Designing a nanobody against an RRM domain of TIAR

Our target is an RRM domain of human nucleolysin TIAR.

Target sequence: CTVYCGGIASGLTDQLMRQTFSPFGQIMEIRVFPEKGYSFVRFSTHESAAHAIVSVNGTTIEGHVVKCYWGKE

Starting nanobody, numbered sequentially along the chain: QLQLQESGPGLVKPSETLSLTCTVSGGSDSGGNYFLGWIRQPPGKGLEWIGHIFQGEAPFYNPSLENRVTISVDTSKNQFSLKLSSVTAADTAVYYCAREDVDIGRGKETMVRGQGTLVTVSS

Every structure and effect we discuss is a computed prediction, with no binding measurements behind it.

The first trial makes Ile104Leu and Glu109Trp in the binder's CDR3. Ile104 rests on target Phe40 and hydrogen bonds through its backbone to target Arg31, while Glu109 lies against target Phe33. Predicted binding is essentially unchanged, so the starting design remains our baseline. Leucine keeps the old contacts and adds packing against target Arg31, and tryptophan meets the same ring that glutamate did.

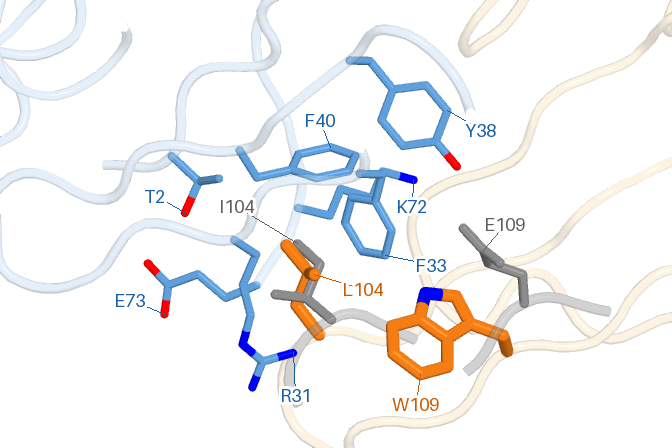
Ile104Leu and Glu109Trp near target Arg31, Phe33 and Phe40, with old side chains gray, new ones orange and target residues blue. Only one of the repeated predictions is pictured each time, with dashes for its possible hydrogen bonds; the description keeps to bonds found in a majority of the models.

The second trial pairs Ile104Leu with Phe60Gln in CDR2, where the phenylalanine sits against target Gly7. This pair is expected to help, and both changes enter the baseline. Gln60 hydrogen bonds to the backbone of target Gly7 and leans on target Lys67, while Leu104 touches target Arg31, Phe33 and Phe40. An amide plausibly suits the exposed backbone of a glycine loop, although Phe60Gln is not tested alone.

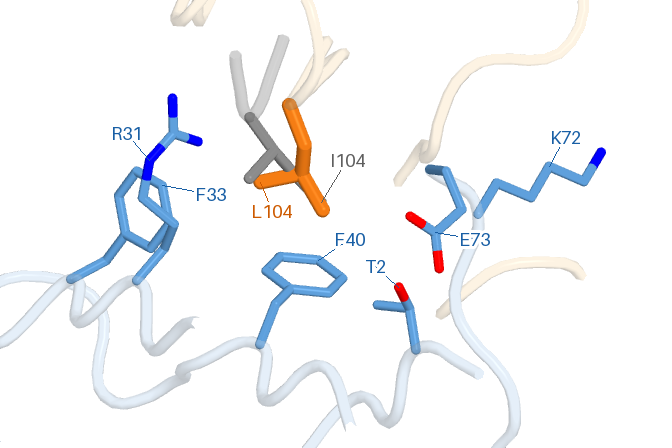
Ile104Leu beside target Arg31, Phe33 and Phe40.

Next come Gly32Trp and Asn33Trp in CDR1, with Gln55Asp in CDR2. All three old residues meet target Lys72: Gly32 grazes it, Gln55 rests against it, and Asn33 hydrogen bonds to its backbone while also touching target Phe40. The variant is predicted to bind far worse. It cannot be placed reliably on the target, so we have no new contacts to read. Two bulky rings may crowd a spot where a small amide fitted.

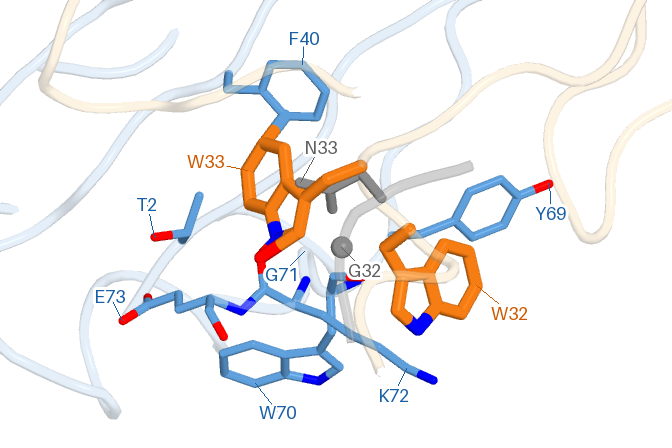
Asn33Trp and Gly32Trp near target Phe40, Gly71 and Lys72.

Trial four combines Phe35Ile and Leu104Pro. Phe35, in CDR1, lies against target Tyr4 and Tyr38, and Leu104 has its backbone bond to target Arg31 along with the packing around it. These changes are expected to reduce affinity. Ile35 trades target Tyr4 for Phe40, and Pro104 only skims the surface. Proline restricts the backbone and has no amide hydrogen, which could explain why the bond to target Arg31 disappears, but either change may contribute to the outcome.

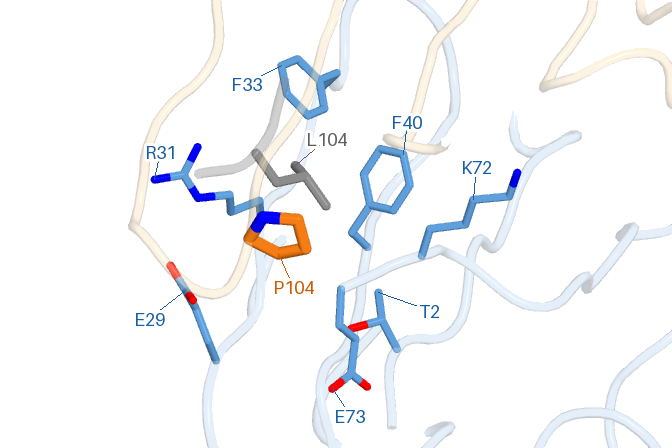
Leu104Pro with target Glu29, Arg31 and Phe40.

Now consider Glu57Lys with Leu104Glu. Glu57, in CDR2, rests on target Tyr69, and Leu104 spans target Arg31, Phe33 and Phe40. Together the changes are expected to hurt, and no dependable pose emerges. A glutamate might seem a natural partner for the arginine, but putting its charge beside two phenylalanines probably carries a cost. The charge reversal at binder position 57 may matter too.

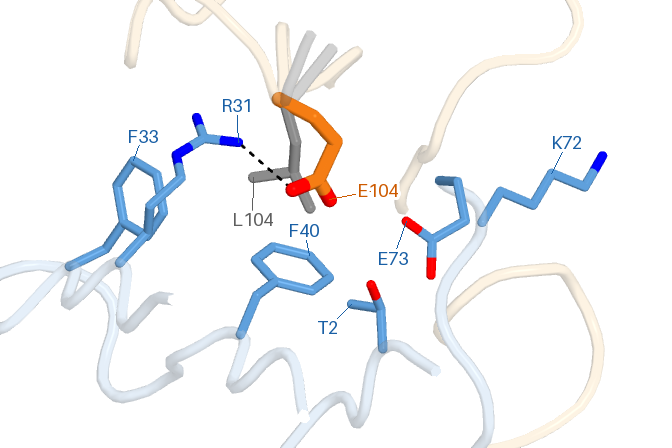
Leu104Glu beside target Arg31, Phe33 and Phe40.

Trial six makes Phe54Arg and Gln60Glu in CDR2. Phe54 nestles among target Tyr4, Phe40, Tyr69 and Gly71, and Gln60 bonds to the backbone of target Gly7. The prediction is much worse binding, with no trustworthy placement. Arginine would bring a charge into a largely aromatic patch, and glutamate cannot donate a hydrogen bond as glutamine can. Either could account for the loss.

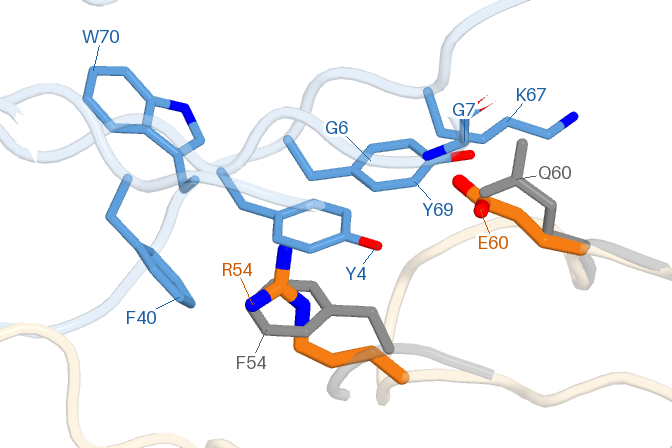
Gln60Glu and Phe54Arg, laid onto the baseline pose, near target Tyr4, Gly7, Phe40 and Tyr69.

In trial seven, Asn33Asp accompanies the reversion Leu104Ile. Asn33 bonds to the backbone of target Lys72, Leu104 bonds to target Arg31, and both touch target Phe40. This design is predicted to bind worse, and its pose is uncertain. Isoleucine was accommodated in the starting design, so suspicion falls on the aspartate, which keeps asparagine's shape but replaces its hydrogen bond donor with a charged oxygen.

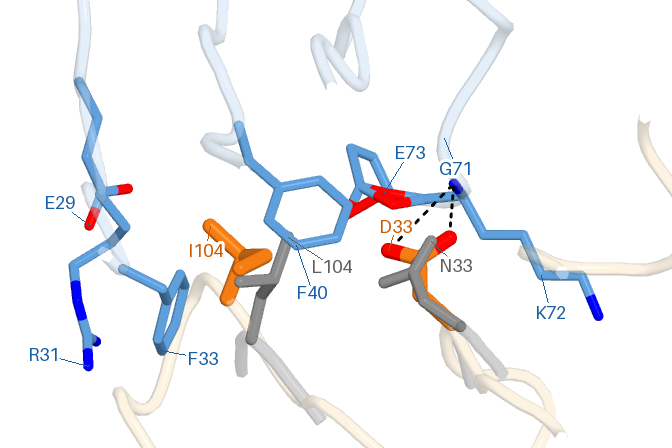
Leu104Ile and Asn33Asp with target Arg31, Phe40 and Lys72.

Trial eight brings together Asp29Glu, Asn33His and Leu104Ser. Asp29, in CDR1, only brushes target Lys72, whereas Asn33 bonds to its backbone and Leu104 covers target Arg31, Phe33 and Phe40. We expect a sharp reduction in affinity. With no reliable pose, we can only infer that serine offers too little nonpolar surface, or that histidine cannot reproduce the asparagine's bonding geometry.

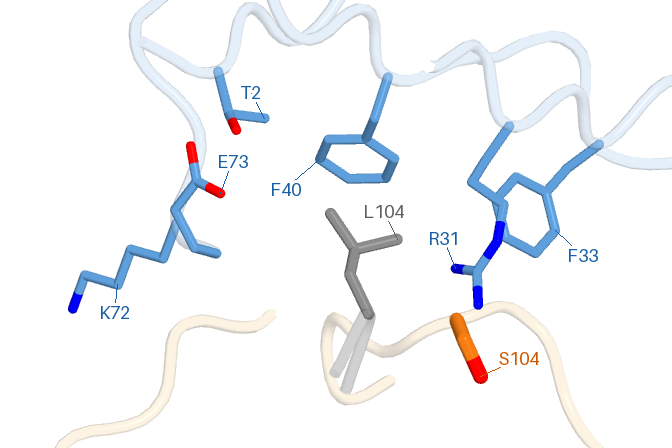
Leu104Ser, superimposed on the baseline pose, near target Arg31, Phe33 and Phe40.

We move to Gly31Lys, Val102Ala and Leu104Tyr. Binder Gly31 sits at the edge of target Lys72. In CDR3, Val102 lightly touches target Phe33, Tyr38 and Phe40, close to where Leu104 meets target Arg31. The combination is expected to hurt badly, and its contacts cannot be assigned. Shrinking one nonpolar side chain while enlarging the other may spoil the loop's fit, and the added lysine could repel target Lys72.

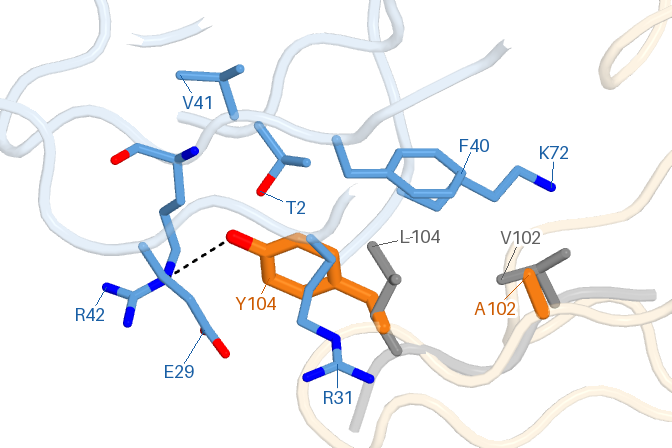
Leu104Tyr and Val102Ala near target Arg31, Phe40 and Arg42.

Trial ten tests Phe35Ile with the reversion Gln60Phe. Phe35 contacts target Tyr4 and Tyr38, while Gln60 engages target Gly7 and Lys67. The result is predicted to bind worse. Phe60 lies against target Gly6, Gly7 and Lys67 but makes no hydrogen bond, and Ile35 again gives up target Tyr4 for Phe40. The new packing apparently fails to make up for the lost bond and aromatic contact.

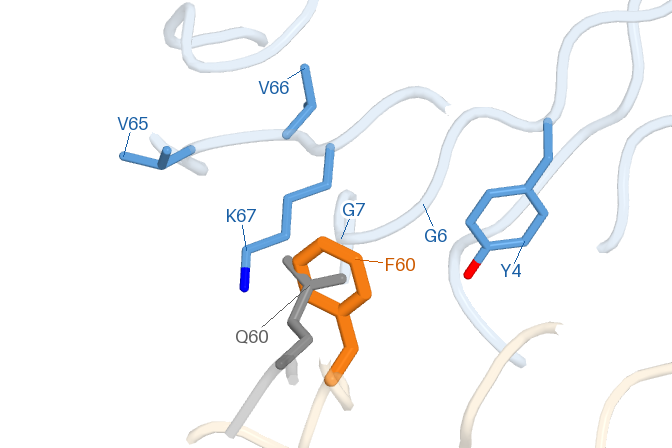
Gln60Phe beside target Gly6, Gly7 and Lys67.

The next pair is Phe54Met and Glu109Arg. Phe54 occupies the patch formed by target Tyr4, Phe40 and Tyr69, and Glu109 touches target Phe33. Affinity is expected to be greatly reduced, and the binder finds no convincing pose. Methionine is nonpolar, but it may be a poor substitute for a flat ring among other rings. The arginine would also put a positive charge near target Lys36.

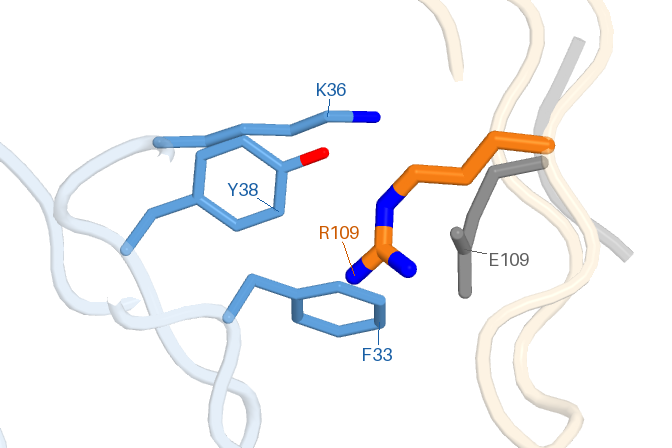
Glu109Arg, laid onto the baseline pose, with target Phe33, Lys36 and Tyr38.

Trial twelve makes Phe54Leu, Glu100Met and Val102Pro. Phe54 sits in that same aromatic patch, and Val102 brushes the nearby target rings. Glu100, in CDR3, forms a salt bridge with target Lys36 and a hydrogen bond with target Tyr38. Far worse binding is predicted, without a pose we can interpret. The variant removes a ring, removes a charge pair and constrains the loop all at once, so we cannot single out a cause.

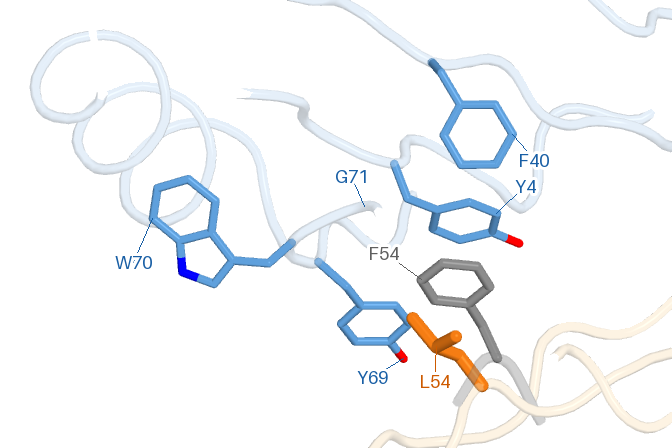
Phe54Leu among target Tyr4, Phe40, Tyr69 and Gly71.

Trial thirteen stays within CDR2, with His52Trp, Glu57Trp and Ala58Asp. His52 just reaches target Tyr4, Glu57 rests on target Tyr69, and Ala58 grazes target Lys67 and Tyr69. These changes are expected to hurt severely. No placement is secure enough to explain why, although two tryptophans may be more than this part of the interface can hold.

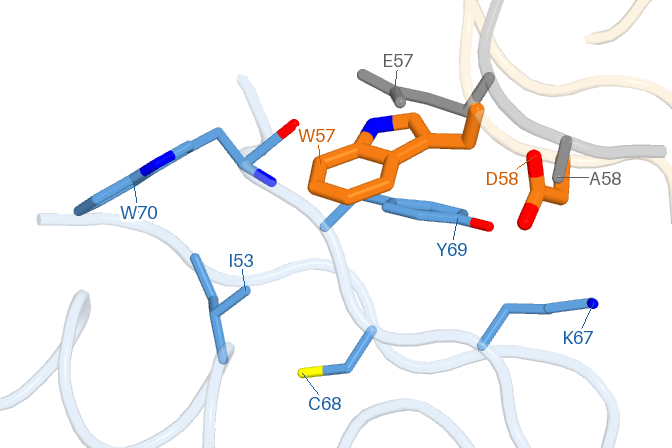
Glu57Trp and Ala58Asp, superimposed on the baseline pose, near target Lys67 and Tyr69.

Then we have Leu36Trp, Pro59Thr and Glu109Trp. Binder Leu36 has no consistent contact with the target, Pro59 in CDR2 hardly reaches target Lys67, and Glu109 lies against target Phe33. The set is expected to enhance affinity, and all three changes join the baseline. Thr59 hydrogen bonds to target Lys67, Trp109 leans on target Lys36, and Trp36 still has no lasting contact. Binder His52, Gln55 and Ala58 also gain packing, though Glu100 loses its bond to target Tyr38. The new threonine bond and a closer fit of CDR2 are plausible reasons, but no change is isolated.

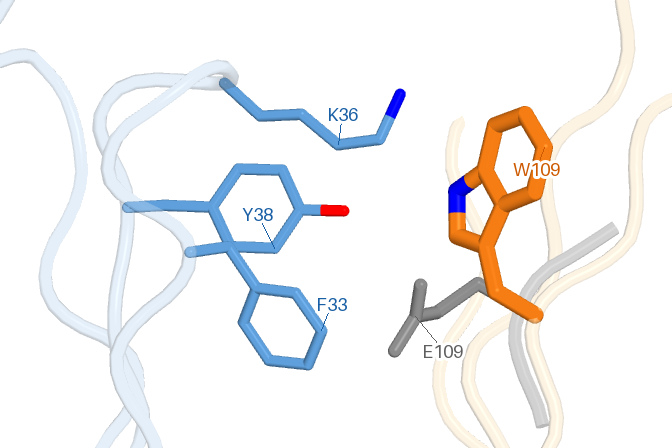
Glu109Trp beside target Phe33, Lys36 and Tyr38.

Trial fifteen makes Ala58Val and Gly105Ser. Ala58 now touches target Tyr4, while Gly105 in CDR3 has no regular partner. The design is predicted to bind better and becomes the baseline. Val58 settles against target Lys67 and Tyr69, neighbouring Thr59 adds a backbone hydrogen bond to that lysine, and Ser105 only grazes target Glu73. The branched valine may seat CDR2 more snugly along the target strand, though the serine could contribute as well.

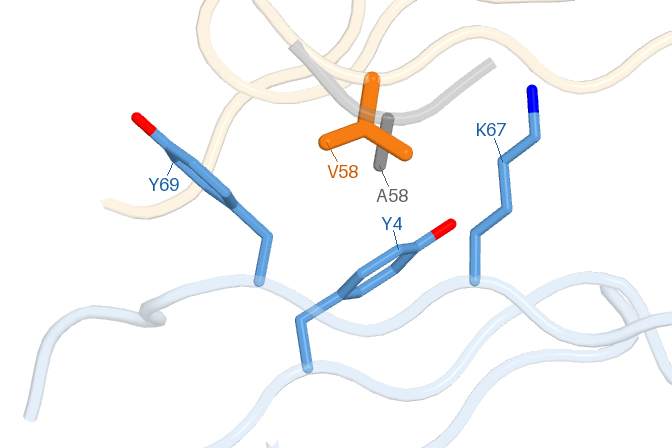
Ala58Val with target Tyr4, Lys67 and Tyr69.

In trial sixteen, the changes are Leu104Ile and Trp109Ser. Leu104 currently contacts target Arg31 and Phe40, while Trp109 rests on target Lys36 and hydrogen bonds to target Tyr38. This is expected to help, so we carry both forward. Ile104 keeps the leucine's contacts, and Ser109 hydrogen bonds to target Lys36. Binder Glu100 regains its packing on that lysine and its bond to target Tyr38, and Ser105 gains a backbone bond to target Arg31. A smaller residue at position 109 may let CDR3 settle into this polar network.

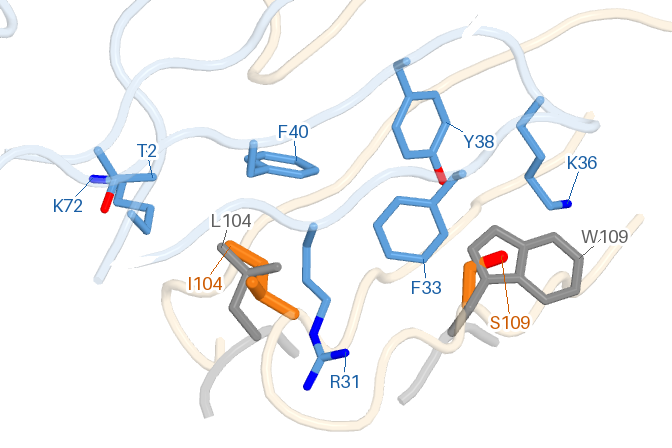
Leu104Ile and Trp109Ser near target Arg31, Lys36, Tyr38 and Phe40.

Trial seventeen makes Val58Asp and Glu100Val. Val58 lies against target Lys67 and Tyr69, and Glu100 holds target Lys36 and Tyr38. The pair is expected to reduce affinity substantially, so the baseline stands. There is no reliable pose, but valine cannot form the salt bridge, and aspartate probably suits the packing site at position 58 poorly despite the nearby lysine.

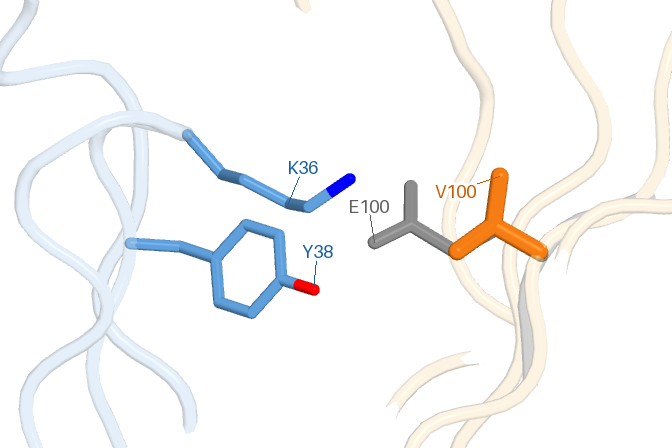
Glu100Val, laid onto the baseline pose, beside target Lys36 and Tyr38.

The best design is therefore the one from trial sixteen, which is predicted to bind far better than the start and has a confidently modelled interface. It carries Leu36Trp, Ala58Val, Pro59Thr, Phe60Gln, Gly105Ser and Glu109Ser, with position 104 back at isoleucine.

Final sequence: QLQLQESGPGLVKPSETLSLTCTVSGGSDSGGNYFWGWIRQPPGKGLEWIGHIFQGEVTQYNPSLENRVTISVDTSKNQFSLKLSSVTAADTAVYYCAREDVDISRGKSTMVRGQGTLVTVSS

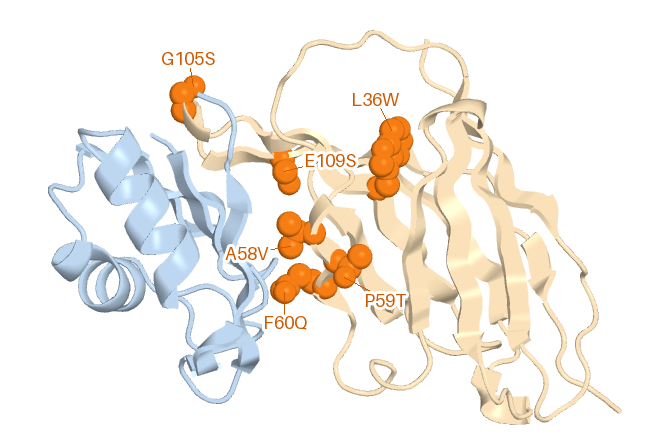
The whole final complex, with the target pale blue, the binder pale orange and side chains that differ from the start as orange spheres.

So what does this target want? The predictions favor covering the aromatic face of its sheet with rings and compact nonpolar side chains. Binder Phe35 meets target Tyr4 and Tyr38, and Phe54 sits among target Tyr4, Phe40 and Tyr69. Binder Val58, Val102 and an isoleucine or leucine at 104 complete that cover.

Around it, the predictions favor well-matched polar partners. Amides at binder positions 33 and 60 bond to the target backbone at Lys72 and Gly7. Binder Glu100 pairs with target Lys36 and Tyr38, and small hydroxyl-bearing residues at 59 and 109 reach target Lys67 and Lys36. The binder backbone at 104 and 105 holds target Arg31.

The predictions disfavor designs that replace binder Asn33, Phe35, Phe54 or Glu100, put aspartate at 58, crowd positions 32, 52 or 57 with tryptophan, or place proline, glutamate, serine or tyrosine at 104. Each of those changes came with others, so the case against any single one remains an inference.